Biochemist: The target is the sn-glycerol-3-phosphate transporter from Gammaproteobacteria.

Target sequence: MKRSPRCYQPWLVLLLAMPFLPGSVSAELFQKGDKVHLQLGGYVHYRSSNDYEGPPLLGNIELNKKSNWLYGLSLFNNSYGDFSQYIYIGKKWELPQIYQPLQVKLTGGLLHGYTGRWKDKLAFNHNGFAPAIIPSIGLKKGRWATDLILLGDSGLLFTIGYDVIE

Starting binder: DREAQKKVFVLMMMLAGVSEEEAKEEYDKVMEKVEASGPEDDDEEFLLFMLYMGEVFREAGKKLAEEEAEEENQ

The two are predicted to dock like this:
Amino acid sequence: MKRSPRCYQPWLVLLLAMPFLPGSVSAELFQKGDKVHLQLGGYVHYRSSNDYEGPPLLGNIELNKKSNWLYGLSLFNNSYGDFSQYIYIGKKWELPQIYQPLQVKLTGGLLHGYTGRWKDKLAFNHNGFAPAIIPSIGLKKGRWATDLILLGDSGLLFTIGYDVIE
Amino acid sequence: DREAQKKVFVLMMMLAGVSEEEAKEEYDKVMEKVEASGPEDDDEEFLLFMLYMGEVFREAGKKLAEEEAEEENQ
């Protein structure tokens, strides 16, 4: 069916455009010493997700500044089968005094794609857009990392990531 | 430091809803698999630890989702 490939065009343009901010902003954000981190993962724990049919997959790209500030974009299927996106800024803290690879992250940003069941549960959910603050705990050694991303009552994500550009 | 690693692993499992006792058992199983795989250096050991930990989290999440769905149908 010819319409299926074309119905992704608006999302493809949007997705391709989102990581490419205006050229001068993108150049100022990526500096020597920064790293580009890719993550793959999925839901670990669902609450009330028994109608979910697709694979619970997440892909993520994250710019890690050497100052430990984070800028990122997550693309995933939510618990209700909707394609969802999360664009964010955040901060990473390394806690070697507790365990050398240990790190925590706190991100804040904008979720899109929670339109059905979540529309009434989010104070500022408007047309599927909602603000979010998302903590995570993870381990990183060398270029490899793993993170447990805490979505509160929505669930948990477990990711494995790798620094592809440094 | 294995004791610190175990404590952090157990904390992560408890955040995912697993009991402390079960989390300790899962840590021991993960480390048995890591040691049985025979890592050549500390980096490979850490990578194996991450991968086996991911398998434990995925299996635990699947089990909990299946159990909740079955209870709701009864």

Structural biologist: All structures and binding outcomes here are computed by a model, and none is measured.

Biochemist: What does Leu15→Gln/Phe46→Leu/Phe57→Tyr do to the binder?

Structural biologist: It scores below the starting design and cannot be placed reliably. Originally, Leu15 grazes a hydrophobic patch around target Leu148, Phe46 lies against target Pro101 and Leu139 through Lys141, and Phe57 covers target Val44, Leu148 and Phe158. Added polarity or lost bulk could hurt, but the effects are inseparable.

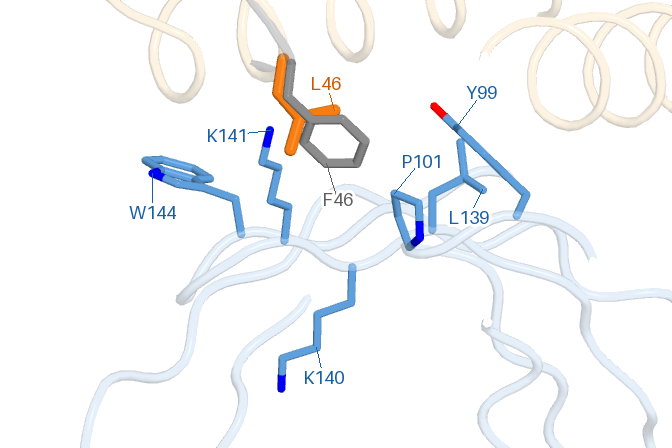
Phe46→Leu overlaid on the earlier pose near target Pro101 and Leu139, with the old side chain gray, the new orange and target residues blue. In every panel, a dashed line is a polar contact in that particular model; some don't hold up in repeat predictions, and the text doesn't count them.

Biochemist: And Ala16→Pro/Phe49→Arg?

Structural biologist: This is a poorer predicted binder, with an uncertain position. Ala16 and Phe49 only brush target Leu156 and Leu139, respectively. Proline may disrupt the first helix, or arginine may put charge beside a greasy surface.

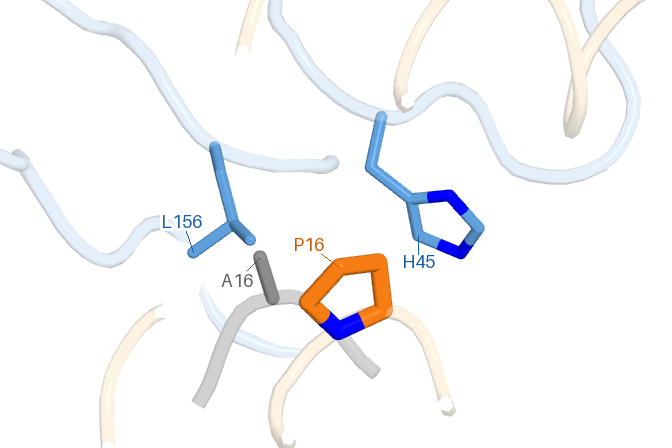
Ala16→Pro overlaid on the earlier pose, with target His45 and Leu156.

Biochemist: What about Met50→Leu alone?

Structural biologist: It scores about level, so Met50 stays. Leucine keeps methionine's contacts with target Trp144, Ala145 and Thr146 and adds Leu139. Either hydrophobic side chain seems to serve.

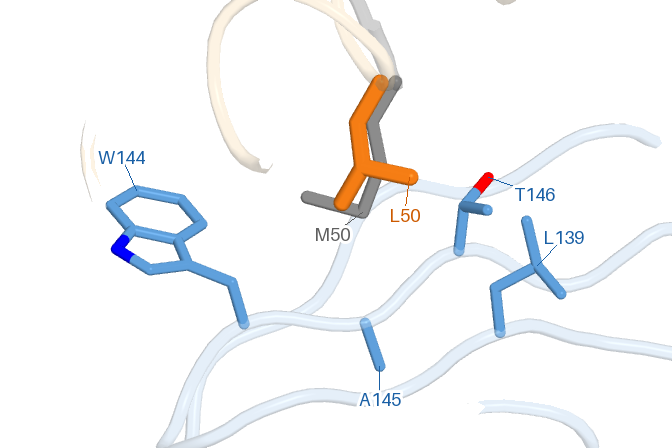
Met50→Leu with target Leu139, Trp144, Ala145 and Thr146.

Biochemist: How does Phe46→Thr fare?

Structural biologist: About the same, and it is not kept. The binder adopts another pose, with Thr46 against target Trp69, Lys91 and Trp93, so this does not show that threonine suits the original site.

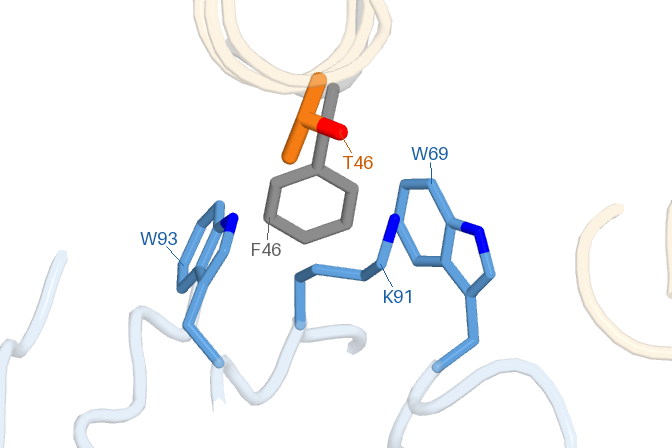
Phe46→Thr with the old binder overlaid on the new pose, beside target Trp69, Lys91 and Trp93.

Biochemist: And Met12→Phe/Leu51→Val/Met53→Lys?

Structural biologist: The variant scores below the starting design, without a dependable pose. Met12 normally rests on target Ile137 and Leu148, Met53 on target Phe158, and Leu51 skims target Ile160. A rigid ring, a shorter branch or a charge could each fit these nonpolar partners badly.

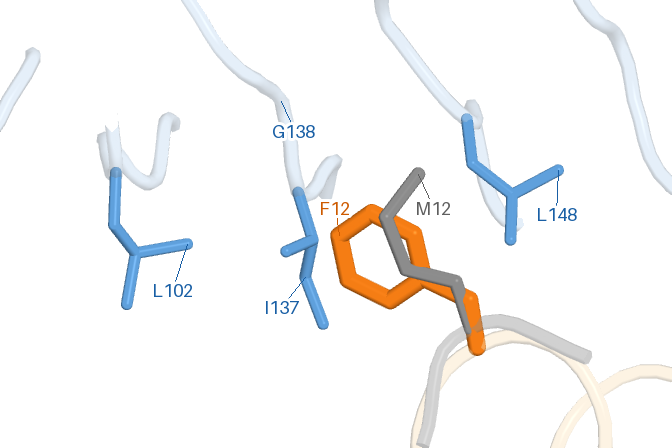
Met12→Phe with target Leu102, Ile137 and Leu148.

Biochemist: What happens with Phe46→Arg?

Structural biologist: Predicted binding is poorer, and the placement is unclear. Replacing the neutral ring with a positive charge near target Lys140 and Lys141 plausibly causes repulsion.

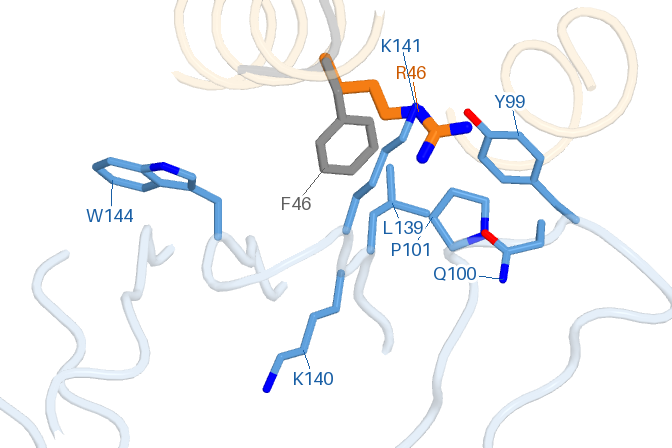
Phe46→Arg overlaid on the earlier pose, with target Leu139, Lys140 and Lys141.

Biochemist: Next, Gly17→Lys/Glu32→Ala?

Structural biologist: It is a far better predicted binder and becomes the best design so far. Neither position, in a loop and the second helix respectively, touches the target consistently before or after. Binder Leu15 now settles onto target Leu148, but that hardly explains so large a gain. The pair may steady the binder's fold.

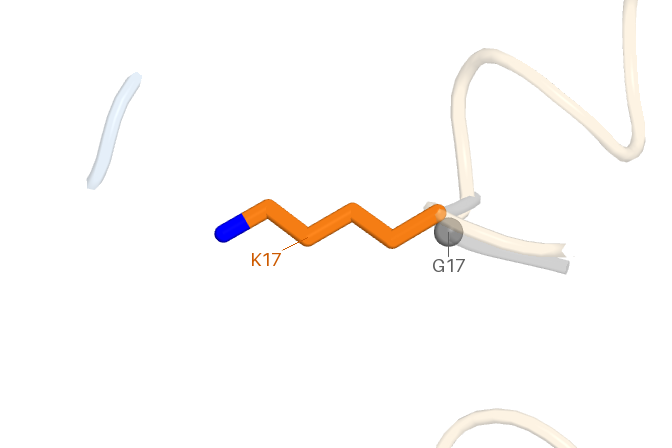
Gly17→Lys, with no target residue close enough to draw.

Biochemist: Building on that, Ala4→Leu/Leu11→Tyr?

Structural biologist: The variant roughly ties with the best design so far and is set aside. Ala4 sits against target Tyr99, and Leu11 grazes target Ile137. With the larger side chains the pose changes: Leu4 meets target Leu29 and Tyr71, and Tyr11 meets target Ile87.

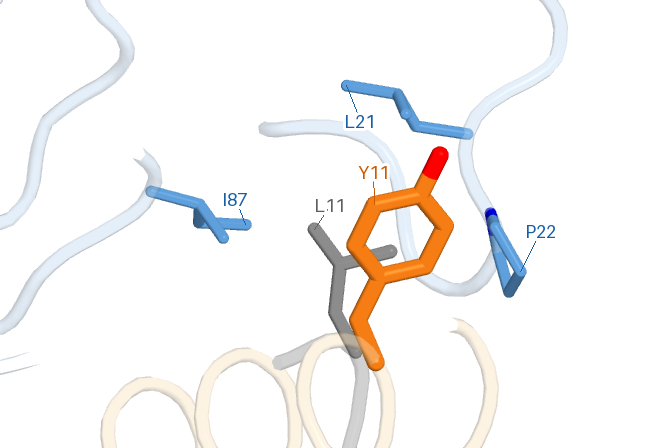
Leu11→Tyr with the old binder overlaid on the new pose, beside target Leu21, Pro22 and Ile87.

Biochemist: And Ala4→Glu/Gln5→Met?

Structural biologist: That scores far below the best design so far, with no trustworthy placement. Both original residues touch target Tyr99, and Gln5 hydrogen-bonds to it. Methionine lacks the amide for that bond, and glutamate brings charge beside the ring; either may be costly.

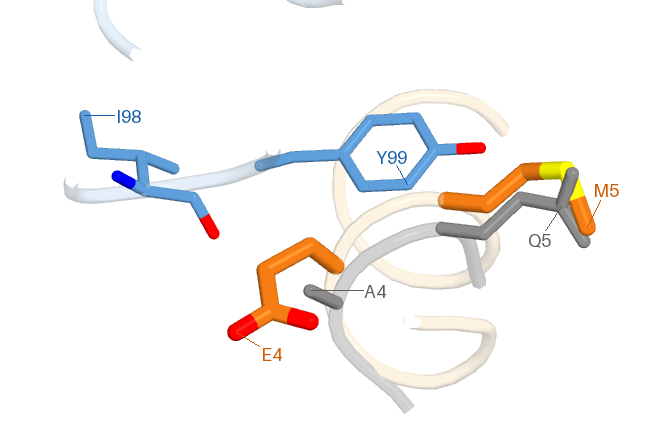
Ala4→Glu/Gln5→Met overlaid on the earlier pose, with target Ile98 and Tyr99.

Biochemist: What does Leu15→Phe give?

Structural biologist: A better predicted binder, which is carried forward. Like leucine, the ring contacts target Leu148 and Leu150, probably covering them more fully. Binder Leu51 also gains contact with target Ile160, although the backbone hydrogen bond between binder Gly61 and target Val44 disappears.

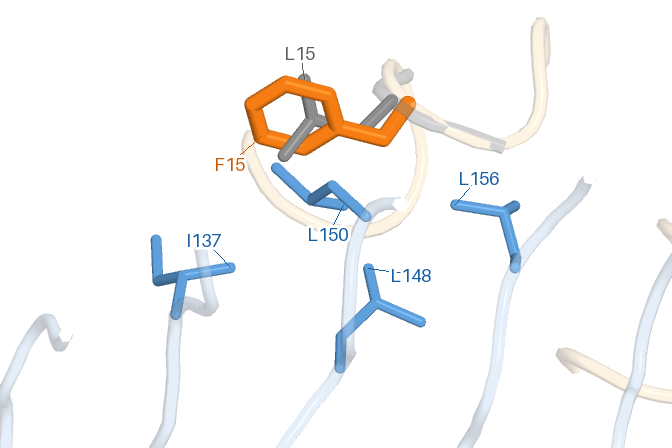
Leu15→Phe with target Ile137, Leu148, Leu150 and Leu156.

Biochemist: How about Phe46→Tyr/Gly54→Tyr/Phe57→Trp?

Structural biologist: It scores far below the Phe15 design, and its position is unresolved. Phe46 and Phe57 already lie against the target's strands, while Gly54 just reaches target Phe158. Enlarging them all may crowd the third helix's binding face.

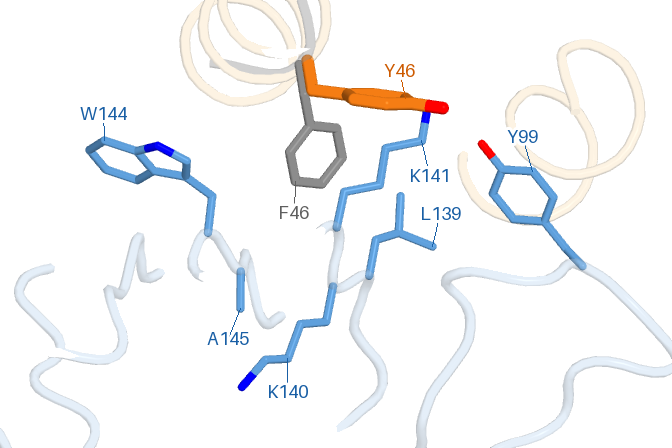
Phe46→Tyr overlaid on the earlier pose, with target Leu139, Lys140, Lys141 and Trp144.

Biochemist: And Gln5→Trp/Gly54→Trp/Glu68→Trp?

Structural biologist: This is a much poorer predicted binder, with no reliable pose. The mutations remove Gln5's amide, which bonds to target Tyr99, and Glu68's carboxylate, which hydrogen-bonds to target His45 and forms a salt bridge with Arg47. Bulk at Gly54, beside target Phe158, may also interfere.

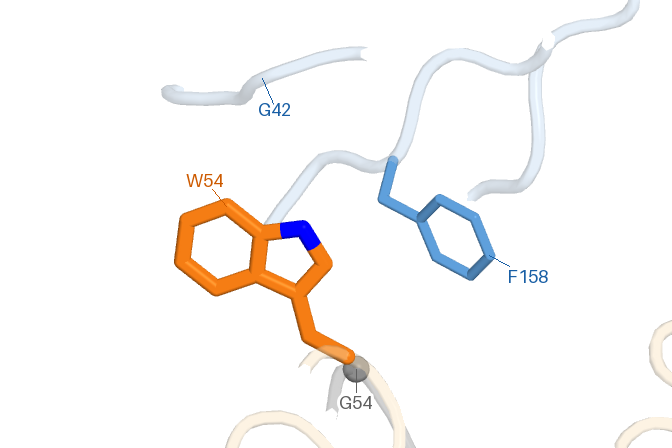
Gly54→Trp with target Gly42 and Phe158.

Biochemist: What comes of Lys7→Arg/Met50→Ile/Arg58→Ala?

Structural biologist: It scores above the best design so far and replaces it. Arg7 brushes target Ile98, where lysine made no lasting contact. Ile50 keeps target Ala145, Thr146 and Ile160 but leaves Trp144, and Ala58 gives up arginine's slight touch on target Val44. Binder Met12 gains target Leu139. The hydrophobic fit may be snugger, but no single mutation can be credited.

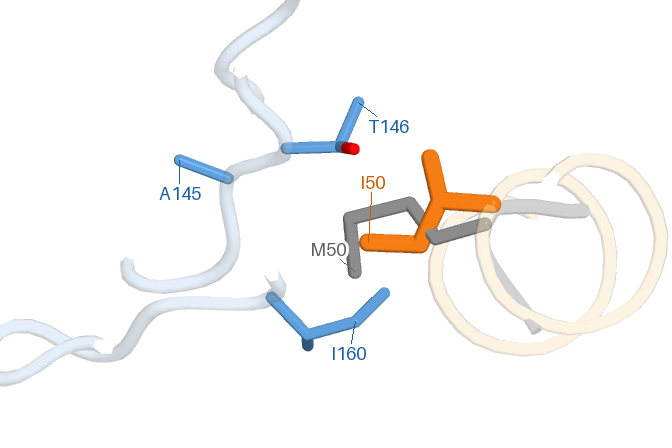
Met50→Ile with the old binder overlaid on the new pose, beside target Ala145, Thr146 and Ile160.

Biochemist: Does Glu44→Asp matter?

Structural biologist: Predicted binding is essentially unchanged, and Glu44 stays. The charge is conserved, and neither side chain holds a contact with the target.

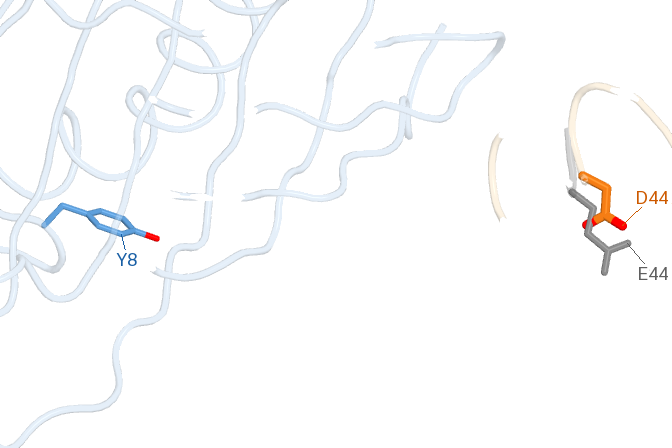
Glu44→Asp with target Tyr8.

Biochemist: And Val8→Ala?

Structural biologist: It scores about even and is not adopted. Alanine still reaches target Tyr99 and Leu102. Binder Leu11 and Phe15 gain target Ile137 while Met12 and Phe15 lose target Leu148, so the changes may offset each other.

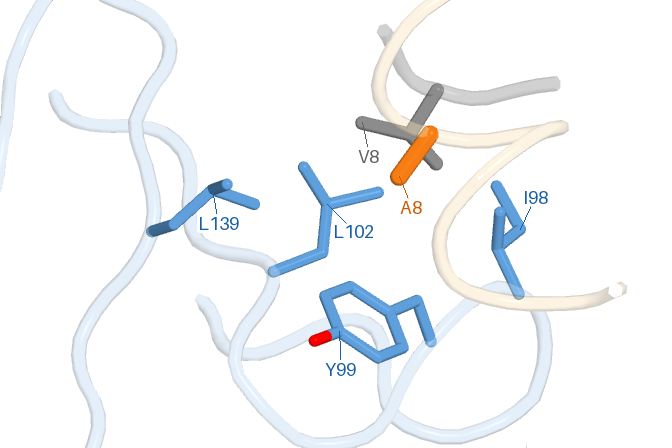
Val8→Ala with target Ile98, Tyr99, Leu102 and Leu139.

Biochemist: What about Phe46→Tyr by itself?

Structural biologist: It scores far below the best design so far. Tyrosine keeps the ring's contacts with target Leu139, Lys140, Lys141 and Trp144, hydrogen-bonds to their backbone and adds Pro101, while binder Met12 loses target Leu139. These contacts do not explain the drop, though burying a hydroxyl may cost more than its bonds repay.

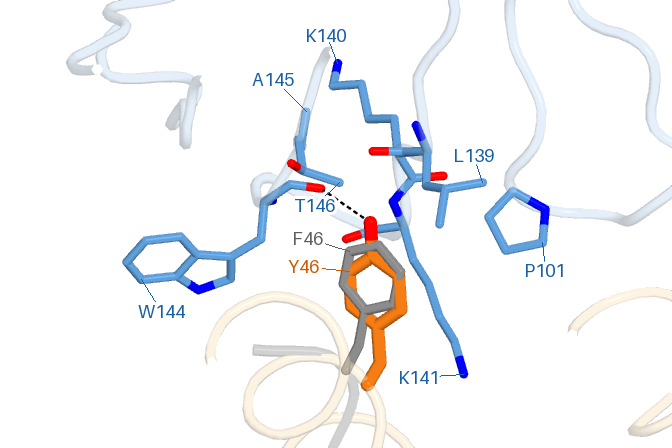
Phe46→Tyr with target Pro101, Leu139, Lys140, Lys141 and Trp144.

Biochemist: And Phe57→Asp?

Structural biologist: The result is a poorer predicted binder. Aspartate retains target Phe158 but loses Val44 and Leu148, probably being too short and charged for this patch. Binder Phe15 trades target Leu148 for Ile137, and binder Leu64 leaves target His45. New contacts from Phe15's backbone and Lys17 to target Tyr46 apparently do not compensate.

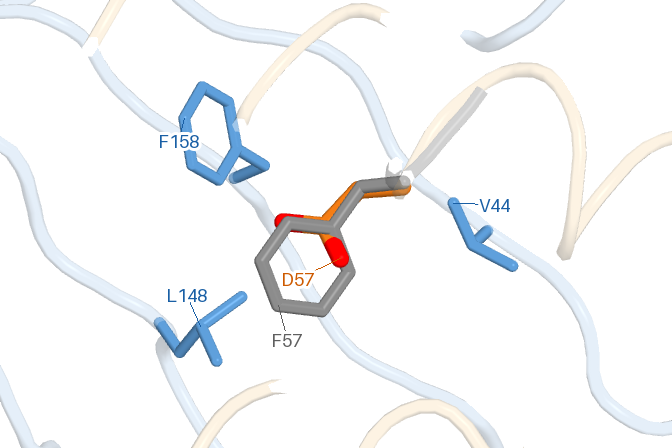
Phe57→Asp with target Val44, Leu148 and Phe158.

Biochemist: Which design is best overall?

Structural biologist: The one carrying Lys7→Arg/Leu15→Phe/Gly17→Lys/Glu32→Ala/Met50→Ile/Arg58→Ala. It is a far better predicted binder than the start, with a confidently modelled interface.

Its sequence: DREAQKRVFVLMMMFAKVSEEEAKEEYDKVMAKVEASGPEDDDEEFLLFILYMGEVFAEAGKKLAEEEAEEENQ

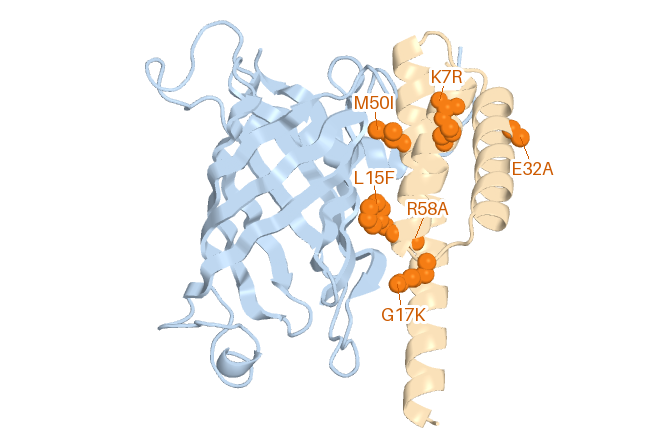
The final complex, with the target pale blue, the binder pale orange and side chains that differ from the start as orange spheres.

Biochemist: So what does this target want from a binder?

Structural biologist: The predictions favor nonpolar side chains from the first and third helices laid across its strands. Binder Met12 and Phe15 cover the patch around target Leu148, with phenylalanine preferred to leucine at 15. Phe46 and Leu47 meet target Trp144, Ile50 and Leu51 meet target Ile160, and Met53 and Phe57 meet target Phe158. Position 50 accepts several aliphatic side chains.

At the edges, small Ala4 and Val8 sit against target Tyr99, while Gln5 and Glu68 hydrogen-bond to target Tyr99 and His45. Keeping those polar residues looks prudent, though they were only changed alongside others. The Lys17/Ala32 pair is favored despite making no direct contact.

The predictions disfavor arginine or tyrosine at 46 and aspartate at 57. Less certainly, they argue against large rings at 54, proline in the first helix and further charges on the hydrophobic face.